# Design review of a nanobody against a Roizmanbacteria cupin protein

The starting design was a nanobody (VHH) of 125 residues with no well-defined position on its target, a cupin type-2 domain-containing protein from Candidatus Roizmanbacteria. All structures and binding effects described here were computed, and none was measured in an experiment.

Target sequence: MFIKKSQSTPIKTDNDSTIWDYPMPSEEQGISYQELNGRLPKKGWYKNIKCHEIFFIISGSATVTIEDETQDANEGDMVIIEPGQKHYGIYQQTKLITITTPNWYDEQCEIIGV

Starting design: EVQLQASGGGFVQPGGSLRLSCAASGYISSRYSTGWFRQAPGKEREFVSAIGSVNPDYTYYADSVKGRFTISRDNSKNTVYLQMNSLRAEDTATYYCAPPRGIRNAGDEENYLYWGQGTQVTVSS

Folding the sequences together gives this model.
Amino acid sequence: MFIKKSQSTPIKTDNDSTIWDYPMPSEEQGISYQELNGRLPKKGWYKNIKCHEIFFIISGSATVTIEDETQDANEGDMVIIEPGQKHYGIYQQTKLITITTPNWYDEQCEIIGV
Amino acid sequence: EVQLQASGGGFVQPGGSLRLSCAASGYISSRYSTGWFRQAPGKEREFVSAIGSVNPDYTYYADSVKGRFTISRDNSKNTVYLQMNSLRAEDTATYYCAPPRGIRNAGDEENYLYWGQGTQVTVSS
Repeated sequence: MFIKKSQSTPIKTDNDSTIWDYPMPSEEQGISYQELNGRLPKKGWYKNIKCHEIFFIISGSATVTIEDETQDANEGDMVIIEPGQKHYGIYQQTKLITITTPNWYDEQCEIIGV
Repeated sequence: EVQLQASGGGFVQPGGSLRLSCAASGYISSRYSTGWFRQAPGKEREFVSAIGSVNPDYTYYADSVKGRFTISRDNSKNTVYLQMNSLRAEDTATYYCAPPRGIRNAGDEENYLYWGQGTQVTVSS
């Protein structure tokens, strides 16, 4: 099976960032390509209730905060976020791949701390 | 760039009905929720209704429209509908649909990813 970028769903998360969500053959995982800038979310923190989430940095840089820990992530680095961990990132022209298990869905995601 | 396009507006008399549609200009994943807002001239944009993506039991309504409006989803057409019954003059507005950054936050305008073009609903005798 071959899946082209033109089959993905481009979704803007704010003025500076875009997510390309790829159609998956099953609900076992989700994959997206992302081009990120600025703080995401703009206010507060993301929390996945169900999904494990992995970022793999292709280029650019990010500073990611997970709970009480903050670290830089650069090309080739990976960030792993477990369900229940609140997080946010500050991105500088970052290109990354996101993998979730199971496939991401809106009802499992929260924005907290606003 | 995906744009959610609201359609189905028009002129209707009080007590009448309209059905609005929200469809993407391109492919959109069925995993994103959809919210409806409306804006009358000179007023702030206000929440109307929202529906979940994977779990259709996630439906939300503003108090001003409960019992009169029904939100629904047809995944085969990747389209969200807003059935508006018992329309009143105060329902006159431009209606917009957009994906929220989480259906649990769908009532807050700041939590929407972007806003497309709206559709005009005019309720007048």

Residues are numbered sequentially along each chain, without an antibody numbering scheme. Each design added a mutation to the best sequence so far, called the reference, and was compared with it. The starting design was the first reference.

## 1. R104→Y

The CDR3 mutation R104→Y was predicted to be neutral. It exchanged a flexible, positively charged side chain for an aromatic one, but the binder could not be placed reliably with either residue, so there were no dependable contacts to compare. The starting design remained the reference.

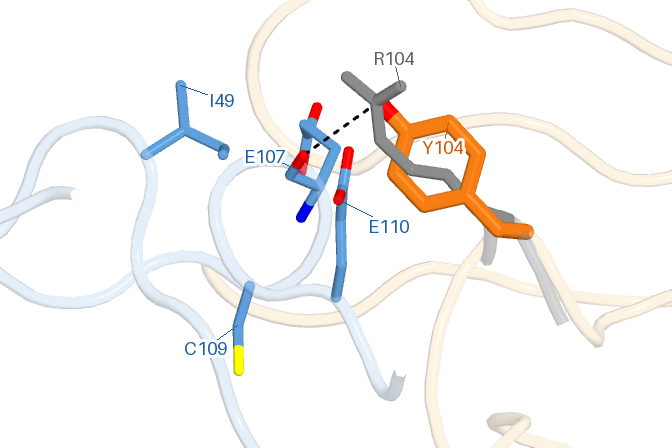
Binder mutation R104→Y, with the old side chain in gray, the new one in orange, and target residues I49, E107, C109 and E110 in blue. In every panel, a dashed line is a polar contact in that particular model; the text follows the consensus of the predictions, so the two can differ.

## 2. V54→T

V54→T, in CDR2, gave a poorer predicted binder. Threonine has nearly the shape of valine, with a hydroxyl in place of a methyl group, so the change was mainly one of polarity. The position may have preferred a nonpolar group, although no settled pose supported that inference. The binder kept V54.

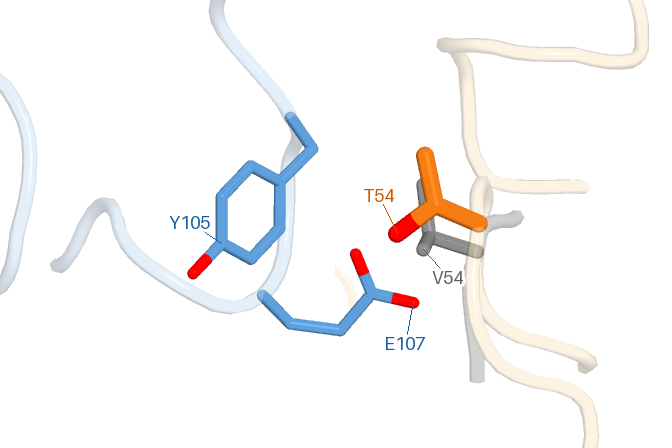
Binder mutation V54→T with target residues Y105 and E107.

## 3. R31→A

In CDR1, R31→A was expected to reduce affinity. Alanine removed the charge, reach and hydrogen-bonding capacity of the arginine side chain. Because the placement of both binders was uncertain, the loss could not be traced to a particular target residue, and the mutation was dropped.

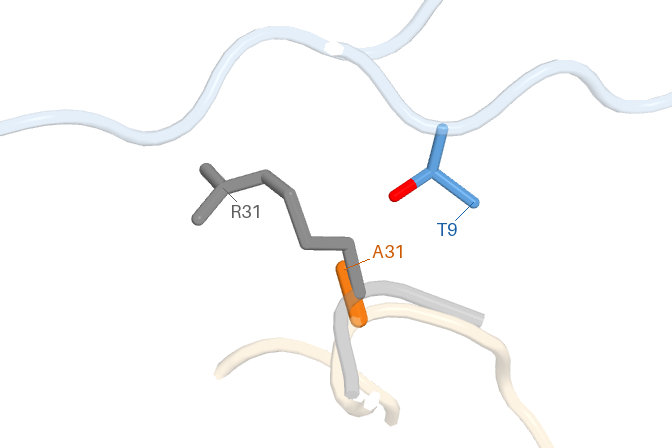
Binder mutation R31→A with target residue T9, the old binder laid onto the new pose.

## 4. Y32→R

The neighboring CDR1 mutation, Y32→R, left predicted binding about the same. Trading an aromatic ring for a positive charge did not give the nanobody a defined site, so the result said little about what this position would need in a formed interface. The reference was unchanged.

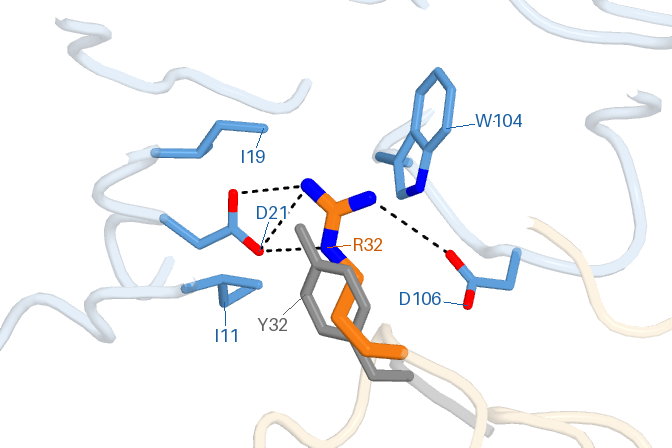
Binder mutation Y32→R with target residues I11, I19, D21, W104 and D106.

## 5. R101→N

R101→N, in CDR3, was expected to have little effect on affinity. Asparagine is shorter than arginine and uncharged, though still polar. The binding mode stayed unresolved with either side chain, and the mutation was not carried forward.

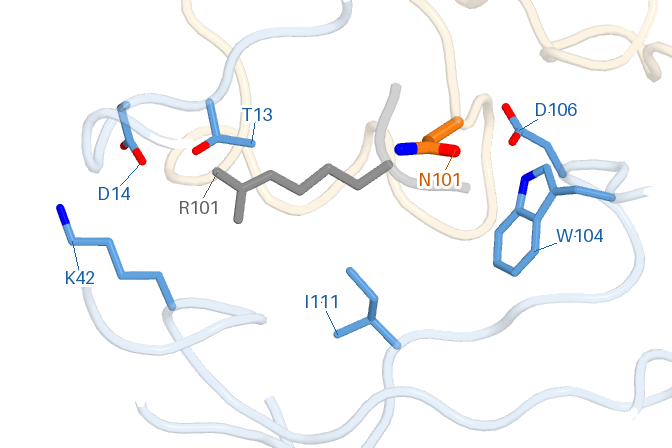
Binder mutation R101→N with target residues T13, D14, K42, W104, D106 and I111.

## 6. I103→K

Also in CDR3, I103→K was predicted to be deleterious. A branched hydrophobic residue gave way to a long, charged one, which is generally more costly to bury. Neither version docked convincingly, however, so contacts could not explain the decline. Isoleucine was retained.

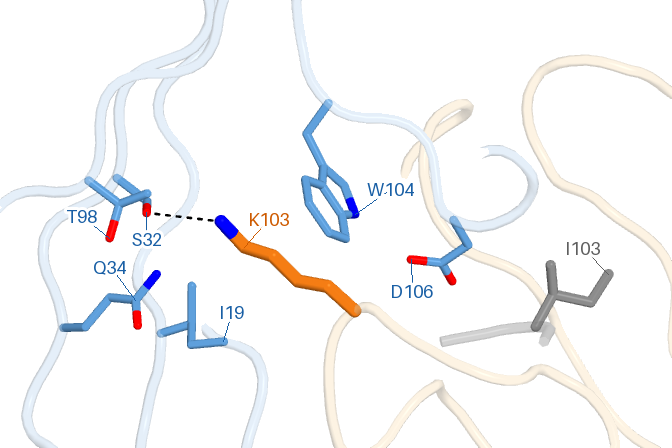
Binder mutation I103→K with target residues I19, S32, Q34, T98, W104 and D106, the old binder laid onto the new pose.

## 7. S33→K

The CDR1 mutation S33→K was predicted to weaken binding. Lysine added length and positive charge where serine had offered a compact hydroxyl. This suggested a preference for a small residue, but there was no trustworthy pose in which to check it. The starting design was still the reference.

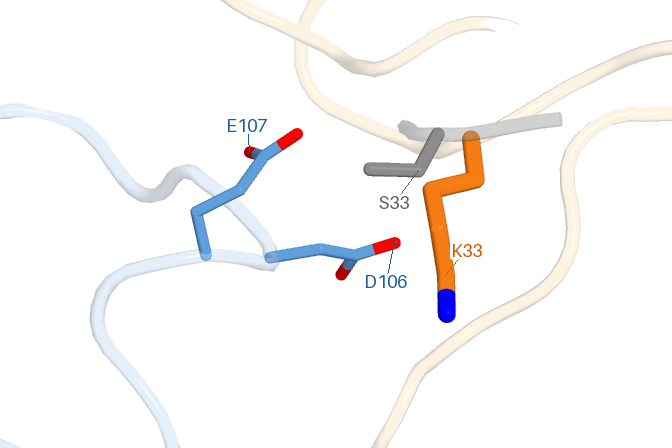
Binder mutation S33→K with target residues D106 and E107.

## 8. Y58→L

Y58→L, in CDR2, gave a far better predicted binder. The nanobody now took up a defined pose, with CDR1 against the target stretch from N103 to D106 and CDR3 reaching target K43 and I111.

Binder L58 itself only grazed target E107, so its own contact did not explain so large a gain. One possibility was that the bulkier tyrosine had obstructed this approach or favored a different CDR2 conformation. The design became the reference, and L58 was carried forward.

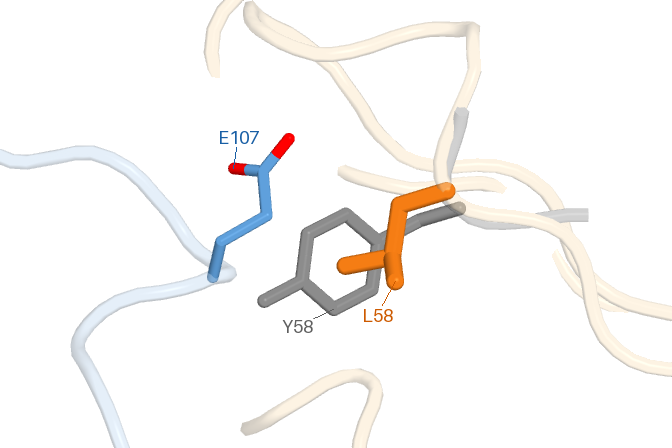
Binder mutation Y58→L with target residue E107.

## 9. S33→H

On the new reference, S33→H in CDR1 was predicted to be strongly deleterious. Binder S33 had rested against target D106 and formed a hydrogen bond with it, whereas the histidine design had no reliable pose.

A serine hydroxyl suits an aspartate at close range, and an imidazole ring probably could not fit the same space. The earlier decline with lysine was also consistent with a size limit. Serine was kept.

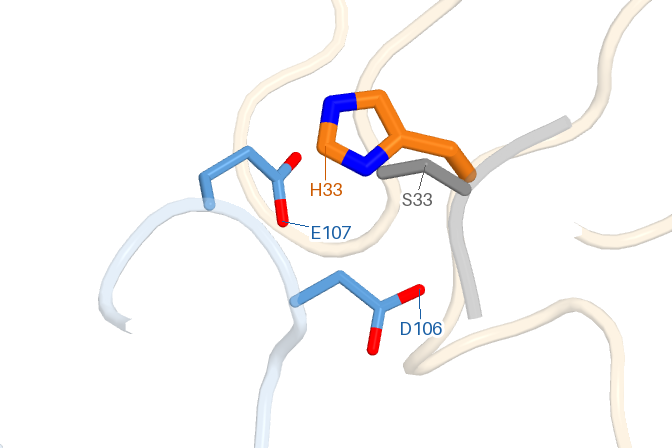
Binder mutation S33→H with target residues D106 and E107.

## 10. G52→K

G52→K, in CDR2, was expected to reduce affinity sharply. Binder G52 had made only glancing contact with target E107, and with lysine the defined pose was lost.

A positive charge near a glutamate might have seemed attractive, but charge pairing requires room for the side chain. Glycine probably allowed a close approach or a backbone shape that lysine could not. The mutation was discarded.

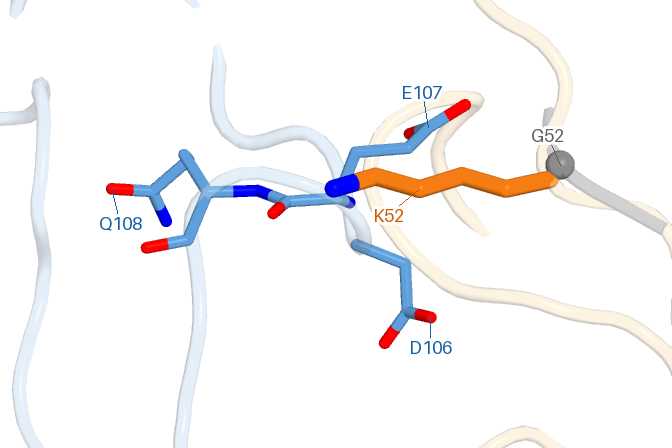
Binder mutation G52→K with target residues D106, E107 and Q108, the variant laid onto the earlier design's pose.

## 11. N105→I

The CDR3 mutation N105→I produced a poorer predicted binder. Binder N105 had lain against target I111 and hydrogen-bonded to its backbone. Isoleucine, whose side chain cannot make that bond, found no consistent contact with the target.

Other contacts shifted too. Binder G102 and I103 lost their backbone hydrogen bonds to target D106, and binder R101 no longer touched target C109. In exchange, target D106 gained packing from binder Y32 and a hydrogen bond from the backbone of binder S33, while binder R104 settled against target I111. The asparagine appeared to help hold CDR3 in position, and it was retained.

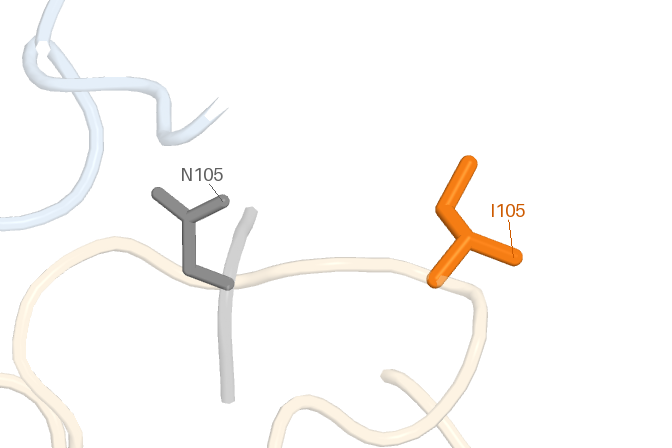
Binder mutation N105→I, with the old binder laid onto the new pose and no target residue close enough to be drawn.

## 12. E110→D

Binder mutation E110→D, in CDR3, was predicted to be neutral. The glutamate had both packed against target K43 and formed a salt bridge with it. The shorter aspartate kept the salt bridge and gave up the packing, which suggested that charge mattered more here than length. The reference kept its glutamate.

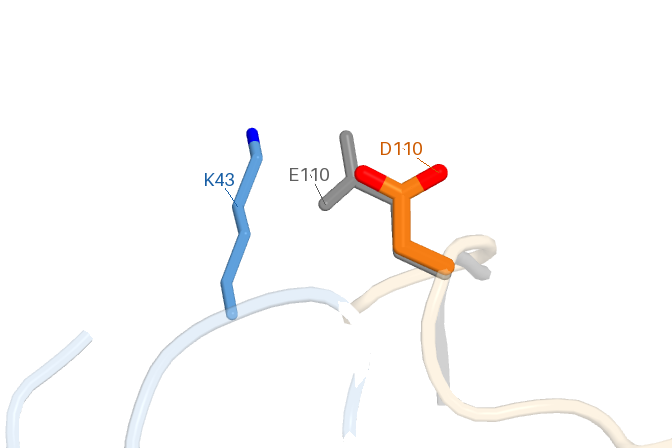
Binder mutation E110→D with target residue K43.

## 13. R31→L

In CDR1, R31→L was predicted to weaken binding greatly. Binder R31 had formed a salt bridge with target E27, lain along target N103, W104 and Y105, and shared a backbone-to-backbone hydrogen bond with target D106. With leucine, the nanobody could no longer be placed with confidence.

Leucine offered nonpolar surface but no polar group for target E27. Alanine had the same limitation, so the position seemed to need a side chain capable of hydrogen bonding. The mutation was not kept.

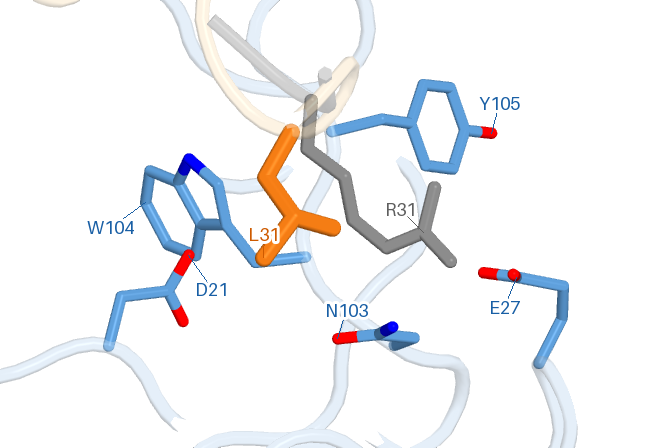
Binder mutation R31→L with target residues D21, E27, N103, W104 and Y105.

## 14. R31→H

At the same position, R31→H was predicted to strengthen binding. Histidine gave up the arginine's salt bridge and packing, and instead formed hydrogen bonds with target E27 and N103. The backbone bond to target D106 persisted.

Taken with alanine and leucine, this suggested that well-placed polar groups mattered more than a salt bridge as such. The compact ring may also have lost less freedom on binding than arginine did. The design, carrying R31→H/Y58→L, became the reference.

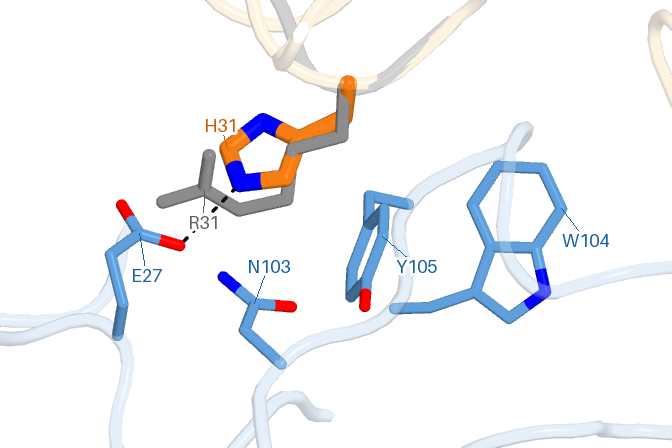
Binder mutation R31→H with target residues E27, N103, W104 and Y105.

## 15. N111→L

N111→L, in CDR3, was expected to enhance affinity. The asparagine had packed only against target I111, while leucine also reached target K43 and V114. Elsewhere, binder D108 gained a salt bridge with target K43, and binder R101 lost its contact with target C109.

Leucine probably suited the nonpolar surface formed by the isoleucine, the valine and the hydrocarbon stem of the lysine, and the new salt bridge may have contributed. The mutation joined R31→H/Y58→L in the reference.

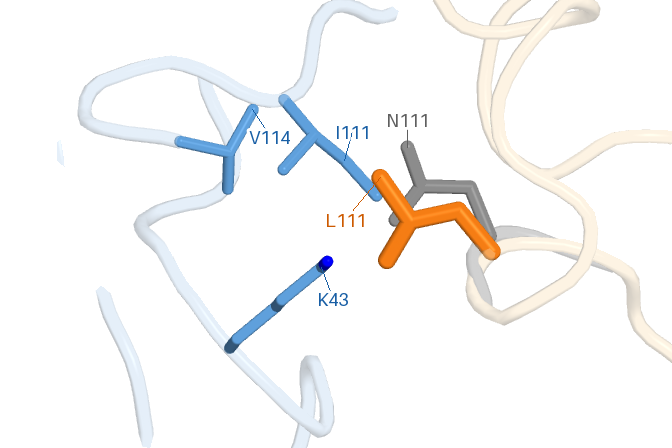
Binder mutation N111→L with target residues K43, I111 and V114.

## 16. R101→I

The CDR3 mutation R101→I was predicted to be beneficial. Arginine had hydrogen-bonded to target Y46 and leaned on target I111, whereas isoleucine packed against both. The backbone of binder framework residue W115 gained a hydrogen bond to target D14, and binder R104 lost its bond to the backbone of target E107.

A branched hydrophobic residue plausibly matched this aromatic and aliphatic patch better than a charged one. Asparagine had removed the charge without benefit, which fitted that reading, although it had been tried before the binder had a defined pose. This design became the reference.

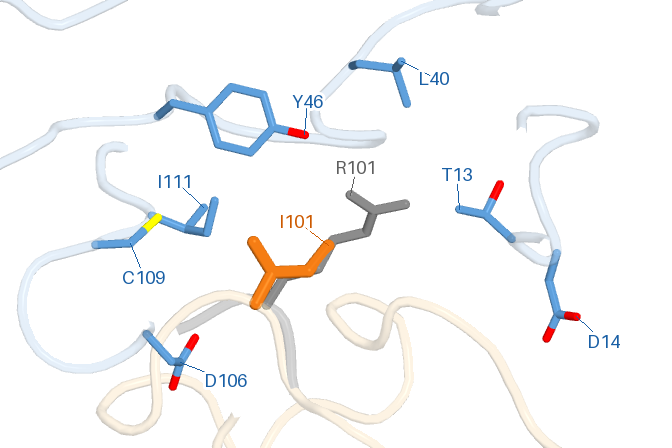
Binder mutation R101→I with target residues T13, D14, L40, Y46, D106, C109 and I111.

## The final design

The best design overall carried R31→H/Y58→L/R101→I/N111→L. It was a far better predicted binder than the starting design, and its interface was modelled with confidence.

Final design: EVQLQASGGGFVQPGGSLRLSCAASGYISSHYSTGWFRQAPGKEREFVSAIGSVNPDLTYYADSVKGRFTISRDNSKNTVYLQMNSLRAEDTATYYCAPPIGIRNAGDEELYLYWGQGTQVTVSS

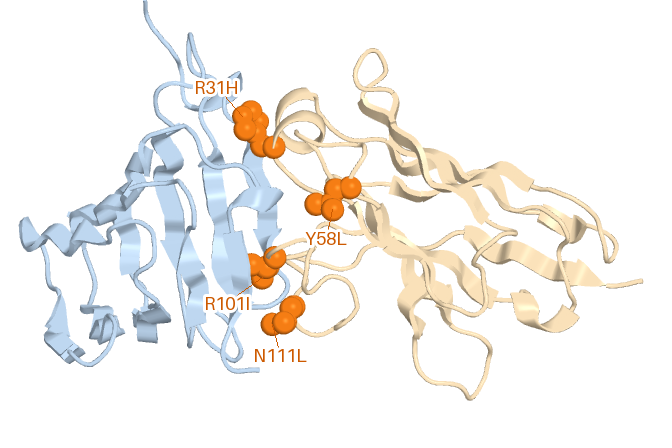
The whole final complex, with the target in pale blue, the binder in pale orange, and the side chains that differ from the start as orange spheres.

## What this target wants from a binder

The predictions favored a close polar fit around target D106 and E107. Target D106 took hydrogen bonds from binder S33 and the backbones of binder H31, G102 and I103, while target E107 engaged the CDR2 backbone from S53 to N55. Nearby, binder position 31 did best with histidine, a hydrogen-bonding partner for target E27 and N103. Leucine was strongly favored over tyrosine at position 58, despite making little contact.

In CDR3, the predictions favored hydrophobic side chains at binder positions 101 and 111, against target Y46, I111 and K43. They also favored asparagine at binder position 105 for the backbone of target I111, and accepted either acidic residue at position 110 opposite target K43. Binder Y27, I28, Y32 and Y114 covered the target surface around T9, I11 and D21, though none was varied once the pose was defined.

The changes to avoid, by these predictions, were larger residues at binder positions 33 and 52, even positive ones beside the acidic patch, and nonpolar replacements at 31 or 105. Threonine at 54 and lysine at 103 were also disfavored, on the weaker evidence of designs without a settled pose.